# Reshaping a nanobody against a Streptomyces RICIN domain protein

Picture a tyrosine on a loop, its broad ring just along the chain from an arginine and a cysteine. It belongs to our target, a RICIN domain-containing protein from Streptomyces.

Here is the target: MKKRQASLTVRTRIAALALGLGTLVTGLFPGSASASGASASQAGVAAAGTEFVSLGTLRCLDSNGRGDVYTLRCNYGDYQRWEGTASFNSPGLIRNVATGLCLQRPTTDRGPIIADRCRPNYGPQMWKLRTTGSPEAEIYSGSACLDSNAAGSVYALGCNGGNYQKWYRVYRPA

And here is our starting nanobody: QVQLQESGGGLVQAGGSLRLSCAASGNISDDMTMGWYRQAPGKEREFVAAIRYDGSAHYADSVKGRFTISRDNAKNTVYLQMNSLKPEDTAVYYCASSDTEYWGQGTQVTVSS

The predicted pose of the binder on its target:
Amino acid sequence: MKKRQASLTVRTRIAALALGLGTLVTGLFPGSASASGASASQAGVAAAGTEFVSLGTLRCLDSNGRGDVYTLRCNYGDYQRWEGTASFNSPGLIRNVATGLCLQRPTTDRGPIIADRCRPNYGPQMWKLRTTGSPEAEIYSGSACLDSNAAGSVYALGCNGGNYQKWYRVYRPA
Amino acid sequence: QVQLQESGGGLVQAGGSLRLSCAASGNISDDMTMGWYRQAPGKEREFVAAIRYDGSAHYADSVKGRFTISRDNAKNTVYLQMNSLKPEDTAVYYCASSDTEYWGQGTQVTVSS
Repeated sequence: MKKRQASLTVRTRIAALALGLGTLVTGLFPGSASASGASASQAGVAAAGTEFVSLGTLRCLDSNGRGDVYTLRCNYGDYQRWEGTASFNSPGLIRNVATGLCLQRPTTDRGPIIADRCRPNYGPQMWKLRTTGSPEAEIYSGSACLDSNAAGSVYALGCNGGNYQKWYRVYRPA
Repeated sequence: QVQLQESGGGLVQAGGSLRLSCAASGNISDDMTMGWYRQAPGKEREFVAAIRYDGSAHYADSVKGRFTISRDNAKNTVYLQMNSLKPEDTAVYYCASSDTEYWGQGTQVTVSS
């Protein structure tokens, strides 16, 4: 992956000038821990989270600040990383790392998936995983599965066992 | 548009090996994921393997340990090394990419008993 990182990240240094002395002021020698230089590890680095990759399209579950949910080619960024309490053992939230919004099915039995303000224990935001093979899983809420198609749409649909409803998970550390 | 061209299929005896190739061309992104699916007559197309740009790979349980996917990013080509082939591996194998919704034309693999 080349486009996410890069080393093109900006870096800045802040030198404290009130030194009084310092024969050699270079290098911020004394453990001035250049806060900003250290922040280089923050700039451009995506936070930890799980990517969900459609077995039907090989694209990653993605979202944006408006709460649209869709798939795009995997770009290894925070908008394609998800976290939360959904598990194989209990229902829970699936929250986008970049936006803080939670995956939500429609209240009808079919329709587009969105991401919205997280509401713990709100049924349309409570998702559970079910293995269909290692490491792939169905992701479901109520009787509906998270589904996708070749055009990149993501929606709720009754669970059908097809590749568009199977997602493999890739955990990415920060 | 992205075009996918598969090659390398053929007839092989059970226990044998084949190596499939898929070259991608056109408006290709550097971070695309490529993979292989297969479809036997009368069955739905099933996932076989995928490899992401960083080299991480995922396999269907039915092929783990026997098939290896790899890629050459400079050539935008993905390979599927298929070892220990079984008659149930007989299918048309299709290449796929996250950069296109279209499949390649496929390459036939036939494994005889």

Every structure and outcome you will meet is computed, with a model's assessment of the interface standing in for measurement. Numbering runs sequentially along each chain, without an antibody scheme. Each round alters the best nanobody so far, the running best. We begin with a design that the model cannot place reliably.

## Round 1: Tyr53→Trp + Glu101→Pro

With Tyr53→Trp + Glu101→Pro, we get neither a better nor a poorer predicted binder. CDR2 gains a larger ring and CDR3 loses a charge, but placement remains uncertain, so we keep the starting design.

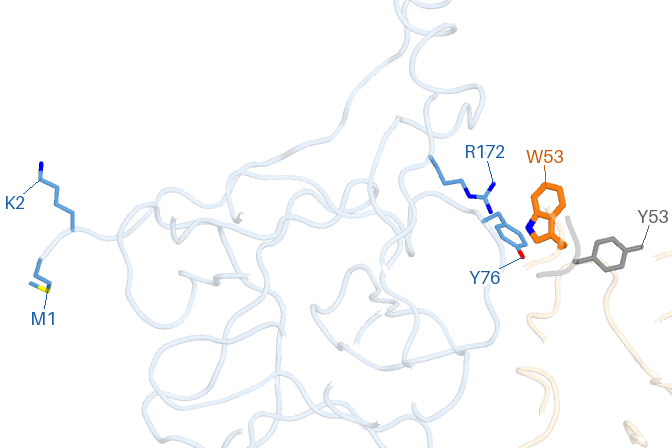
Tyr53→Trp with target Met1, Lys2, Tyr76 and Arg172; in all close-ups the old side chain is gray, the new one orange and the target's residues blue. The close-ups each come from a single predicted structure, whose polar contacts are dashed; the text follows the consensus of the predictions, so the two can differ.

## Round 2: Asp54→Tyr

Asp54→Tyr gives about as good a predicted binder as before. This CDR2 position had no dependable placement, and its new ring rests against the target's Tyr76. That contact brings no clear gain, and we leave it behind.

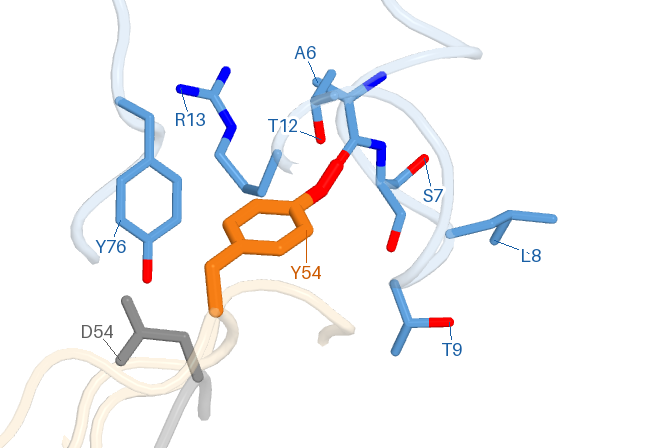
Asp54→Tyr with target Tyr76 and residues from Ala6 to Arg13.

## Round 3: Gly35→Trp

The Gly35→Trp variant is a poorer predicted binder. Tryptophan may be too bulky for this CDR1 position, but neither version docks convincingly, so contacts cannot tell us.

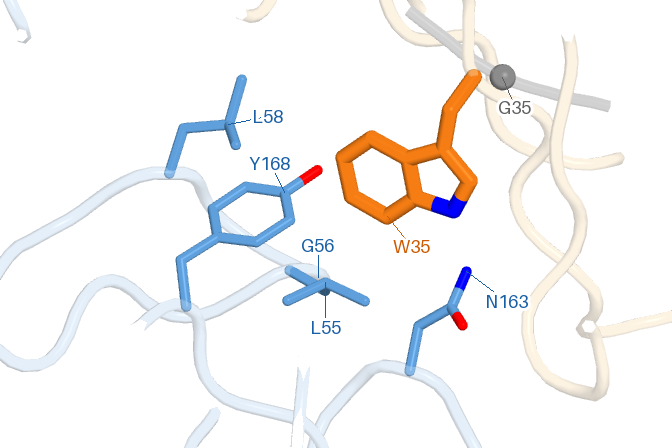
Gly35→Trp with target Leu55, Gly56, Leu58, Asn163 and Tyr168.

## Round 4: Ser98→Arg

Ser98→Arg makes a poorer predicted binder. A small CDR3 hydroxyl gives way to a long, positive side chain, with no trustworthy interface on either side to explain the loss.

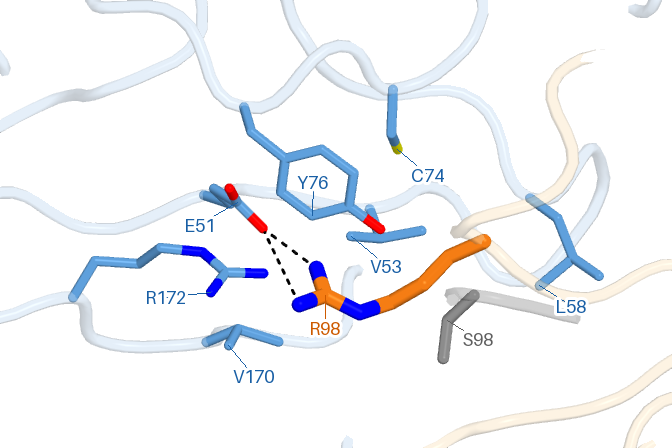
Ser98→Arg near target Glu51, Leu58 and Tyr76, with the old binder laid onto the new pose.

## Round 5: His58→Tyr + Glu101→Asp

Together, His58→Tyr + Glu101→Asp yield a better predicted binder, our new running best. Where placement was uncertain, we now have an interface to read. In CDR2, Tyr58 lies against the target's Tyr168. In CDR3, Asp101 touches the target's Ala150 and makes a backbone-to-backbone hydrogen bond with its Arg4. Ring packing and a shorter acid could each help, and we cannot divide the credit.

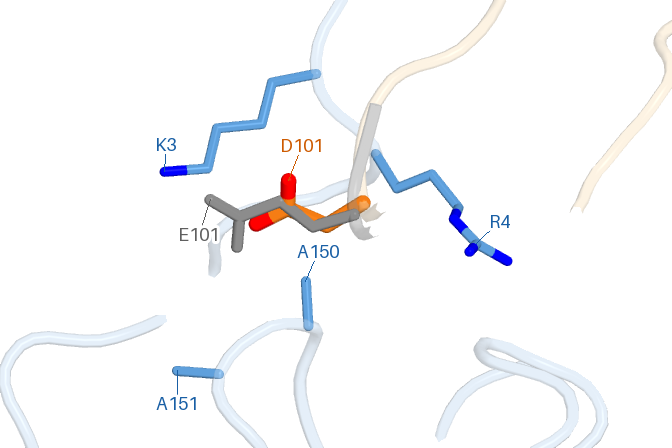
Glu101→Asp with target Lys3, Arg4, Ala150 and Ala151.

## Round 6: Tyr58→Asp

Try Tyr58→Asp, and we have a far poorer predicted binder. The ring that met the target's Tyr168 is gone, and so is any reliable docking. A short, charged group is probably a poor replacement for that broad surface.

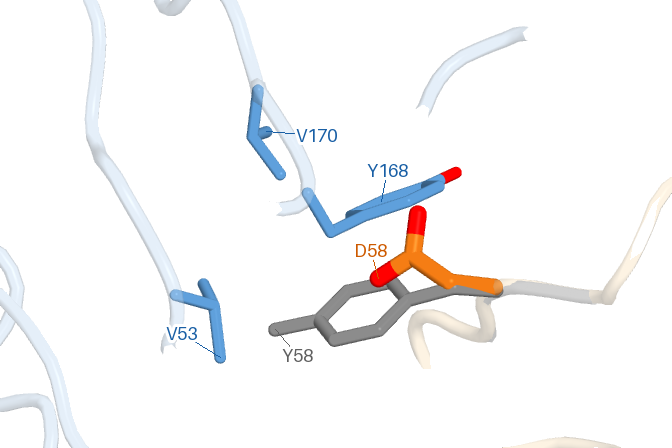
Tyr58→Asp laid onto the earlier pose, with target Val53, Tyr168 and Val170.

## Round 7: Ser56→Ile

Ser56→Ile produces a far better predicted binder, and we carry it forward. The CDR2 serine had no consistent partner, while isoleucine just grazes the target's Tyr168 and Val170. A nonpolar side chain suits those neighbours, though so light a touch hardly explains so large a gain.

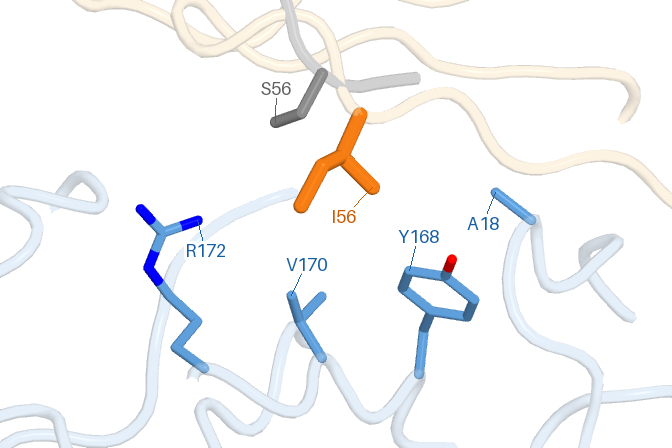
Ser56→Ile with target Ala18, Tyr168, Val170 and Arg172.

## Round 8: Ser97→Trp

After Ser97→Trp, the nanobody is a far poorer predicted binder. In CDR3, Ser97 has a backbone hydrogen bond to the target's Arg4; with tryptophan, the model no longer settles on a pose. Perhaps the large ring prevents that close approach.

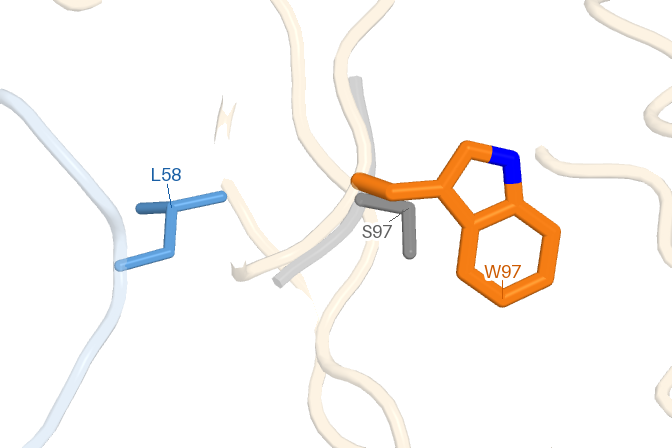
Ser97→Trp with target Leu58.

## Round 9: Arg52→Phe

Arg52→Phe leaves us with an equally good predicted binder, more or less, so arginine stays. This CDR2 arginine forms a salt bridge with the target's Glu51 and touches its Tyr76 and Val170, but sits near the like charge of its Arg172. Phenylalanine meets the target's Val53 and Val170 instead, and the nanobody's Asp54 loses touch with target Tyr76. Relief from repulsion may roughly cancel the lost contacts.

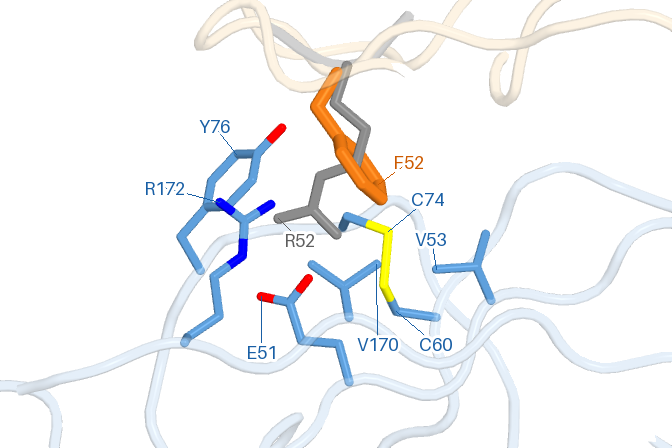
Arg52→Phe with target Glu51, Val53, Tyr76, Val170 and Arg172.

## Round 10: Asp31→Ser

A far poorer predicted binder comes from Asp31→Ser. This CDR1 aspartate forms a salt bridge with the target's Arg73, whereas serine hydrogen-bonds to the backbone of target Cys74. The neutral bond apparently cannot replace the charge pair.

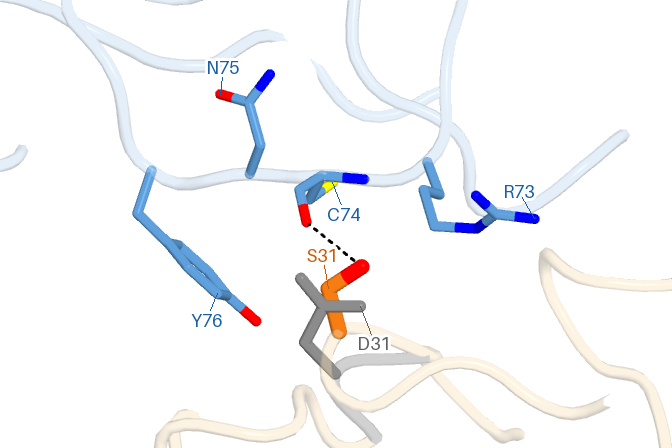
Asp31→Ser with target Arg73, Cys74, Asn75 and Tyr76.

## Round 11: Arg52→Met

Arg52→Met gives a far better predicted binder and becomes the running best. We give up the salt bridge to target Glu51 and the contact with target Val170, and escape the like charge of target Arg172. Methionine nestles against the target's Cys74 and Tyr76, while the nanobody's Asp54 again parts from that tyrosine.

Remember that phenylalanine also removes the charge, without a gain. The difference plausibly lies in fit, with a flexible chain reaching a patch that the rigid ring misses.

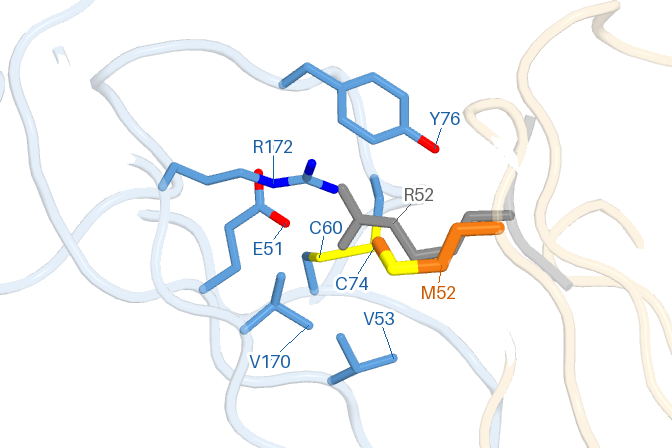
Arg52→Met with target Glu51, Cys74, Tyr76, Val170 and Arg172.

## Round 12: Tyr58→Lys

With Tyr58→Lys, the design is a far poorer predicted binder. By now the tyrosine lies against the target's Pro135 and Tyr168. Lysine, in a different pose, touches the target's Leu55 and forms a salt bridge with its Glu136. That new bridge seems small compensation for the ring's packing.

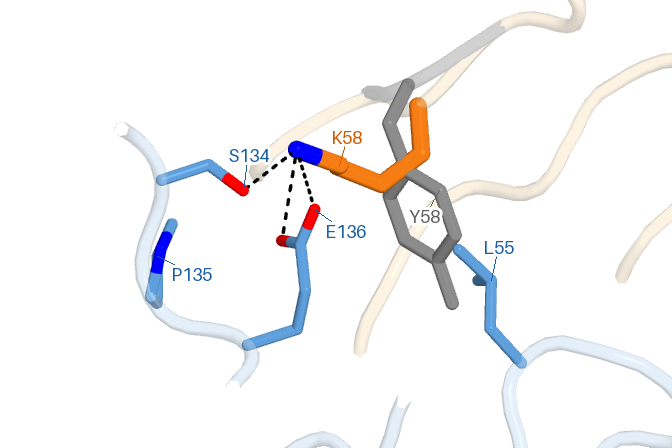
Tyr58→Lys with target Leu55, Ser134, Pro135 and Glu136, the old binder laid onto the new pose.

## Round 13: Asp54→Tyr + Ser98→Asp

The pair Asp54→Tyr + Ser98→Asp makes a far poorer predicted binder. In the running best, Asp54 has a salt bridge with target Arg172, while Ser98 touches target Leu58 and has a backbone hydrogen bond to target Arg59. The variant cannot be placed with confidence. Losing the bridge may matter, but either substitution could be responsible.

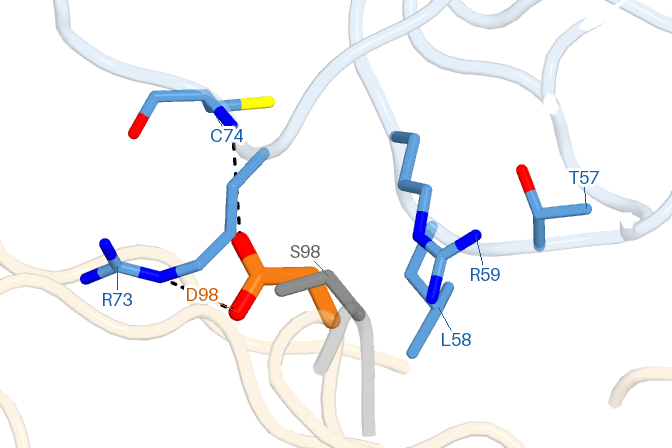
Ser98→Asp with target Thr57, Leu58, Arg59, Arg73 and Cys74.

## Round 14: Tyr58→Glu

Tyr58→Glu leaves a far poorer predicted binder. The ring against target Pro135 and Tyr168 disappears, and docking becomes uncertain. A short acid, a longer acid and a base all fare badly here, suggesting that this patch prefers an uncharged, aromatic surface.

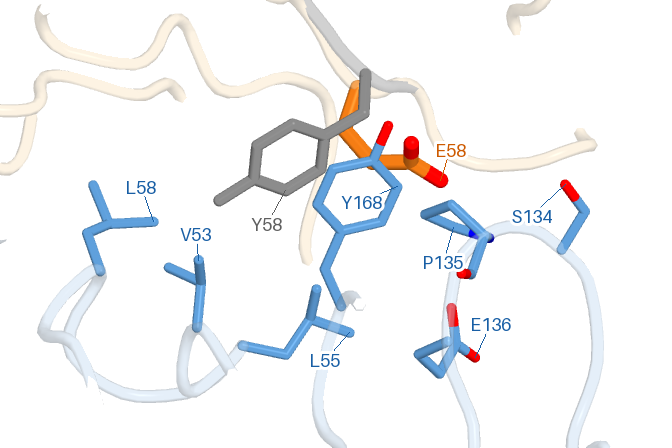
Tyr58→Glu laid onto the earlier pose, with target Pro135, Glu136 and Tyr168.

## Round 15: Tyr53→Val + Ser98→Asp

Combine Tyr53→Val + Ser98→Asp, and the result is a poorer predicted binder. Valine still touches target Tyr76, but without the backbone hydrogen bond that Tyr53 makes. Asp98 keeps serine's contacts and adds a salt bridge to target Arg73.

Elsewhere, the nanobody's Ser29 leaves target Arg73, its Asp101 leaves target Ala150, and its Thr100 trades a backbone hydrogen bond to target Arg4 for contact with target Thr57. These losses may outweigh the bridge, though we cannot single out either substitution.

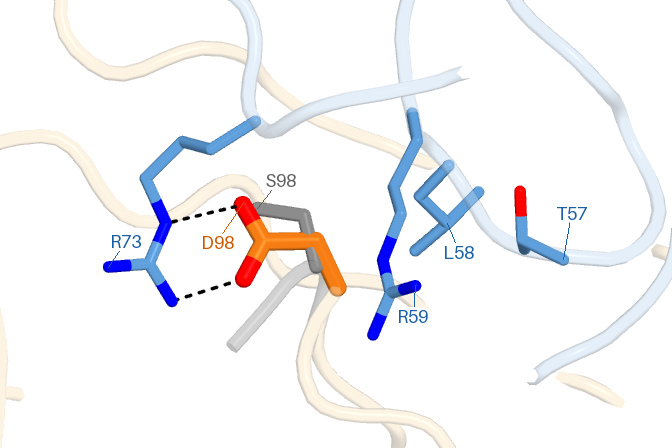
Ser98→Asp with target Thr57, Leu58, Arg59 and Arg73.

## Round 16: Ser98→Thr

Ser98→Thr turns the design into a far poorer predicted binder. Threonine keeps the contact with target Leu58 and the backbone bond to target Arg59, and also leans on that arginine. The nanobody's Tyr37 gains contact with target Leu55. Yet its Ser29, Thr100 and Asp101 lose the same contacts as in the previous round. One extra methyl group may be enough to shift the loops.

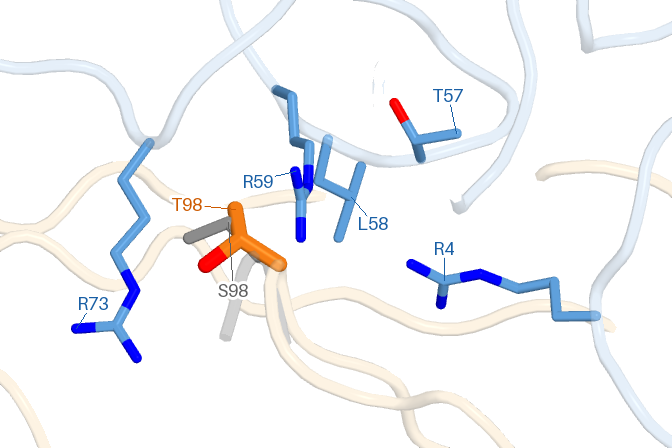
Ser98→Thr with target Arg4, Thr57, Leu58, Arg59 and Arg73.

## The design we arrive at

Our overall best carries Arg52→Met + Ser56→Ile + His58→Tyr + Glu101→Asp. It is a far better predicted binder than the start, with a confidently modelled interface.

Here is its sequence: QVQLQESGGGLVQAGGSLRLSCAASGNISDDMTMGWYRQAPGKEREFVAAIMYDGIAYYADSVKGRFTISRDNAKNTVYLQMNSLKPEDTAVYYCASSDTDYWGQGTQVTVSS

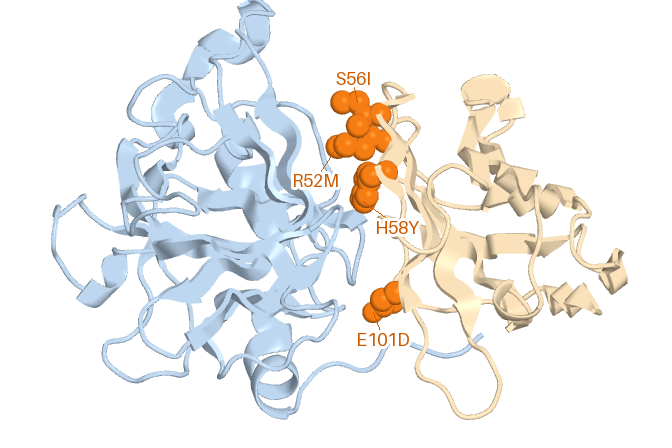
The final complex, with the target pale blue, the binder pale orange and side chains that differ from the start as orange spheres.

## What this target wants

In CDR2, the predictions favor methionine at 52 against target Cys74 and Tyr76, and tyrosine at 58 against target Pro135 and Tyr168. They also favor isoleucine at 56, although it has no steady contact in the final model. The nanobody's Tyr53 lies against target Tyr76, and its framework Tyr37 and Phe47 meet target Leu55.

Acids face the target's positive charges: Asp31 pairs with target Arg73, Asp54 with target Arg172, and Asp101 with target Lys3. Only the first of these bridges is tested on its own.

In CDR3, small serines at 97 and 98 are favored, with backbone hydrogen bonds to target Arg4 and Arg59, while the nanobody's residues 100 to 103 run along the target's N-terminus.

The predictions argue against charge at 58, losing the acid at 31, and added bulk at 35, 97 or 98. They also suggest judging a new salt bridge by what the rest of the interface gives up to make it.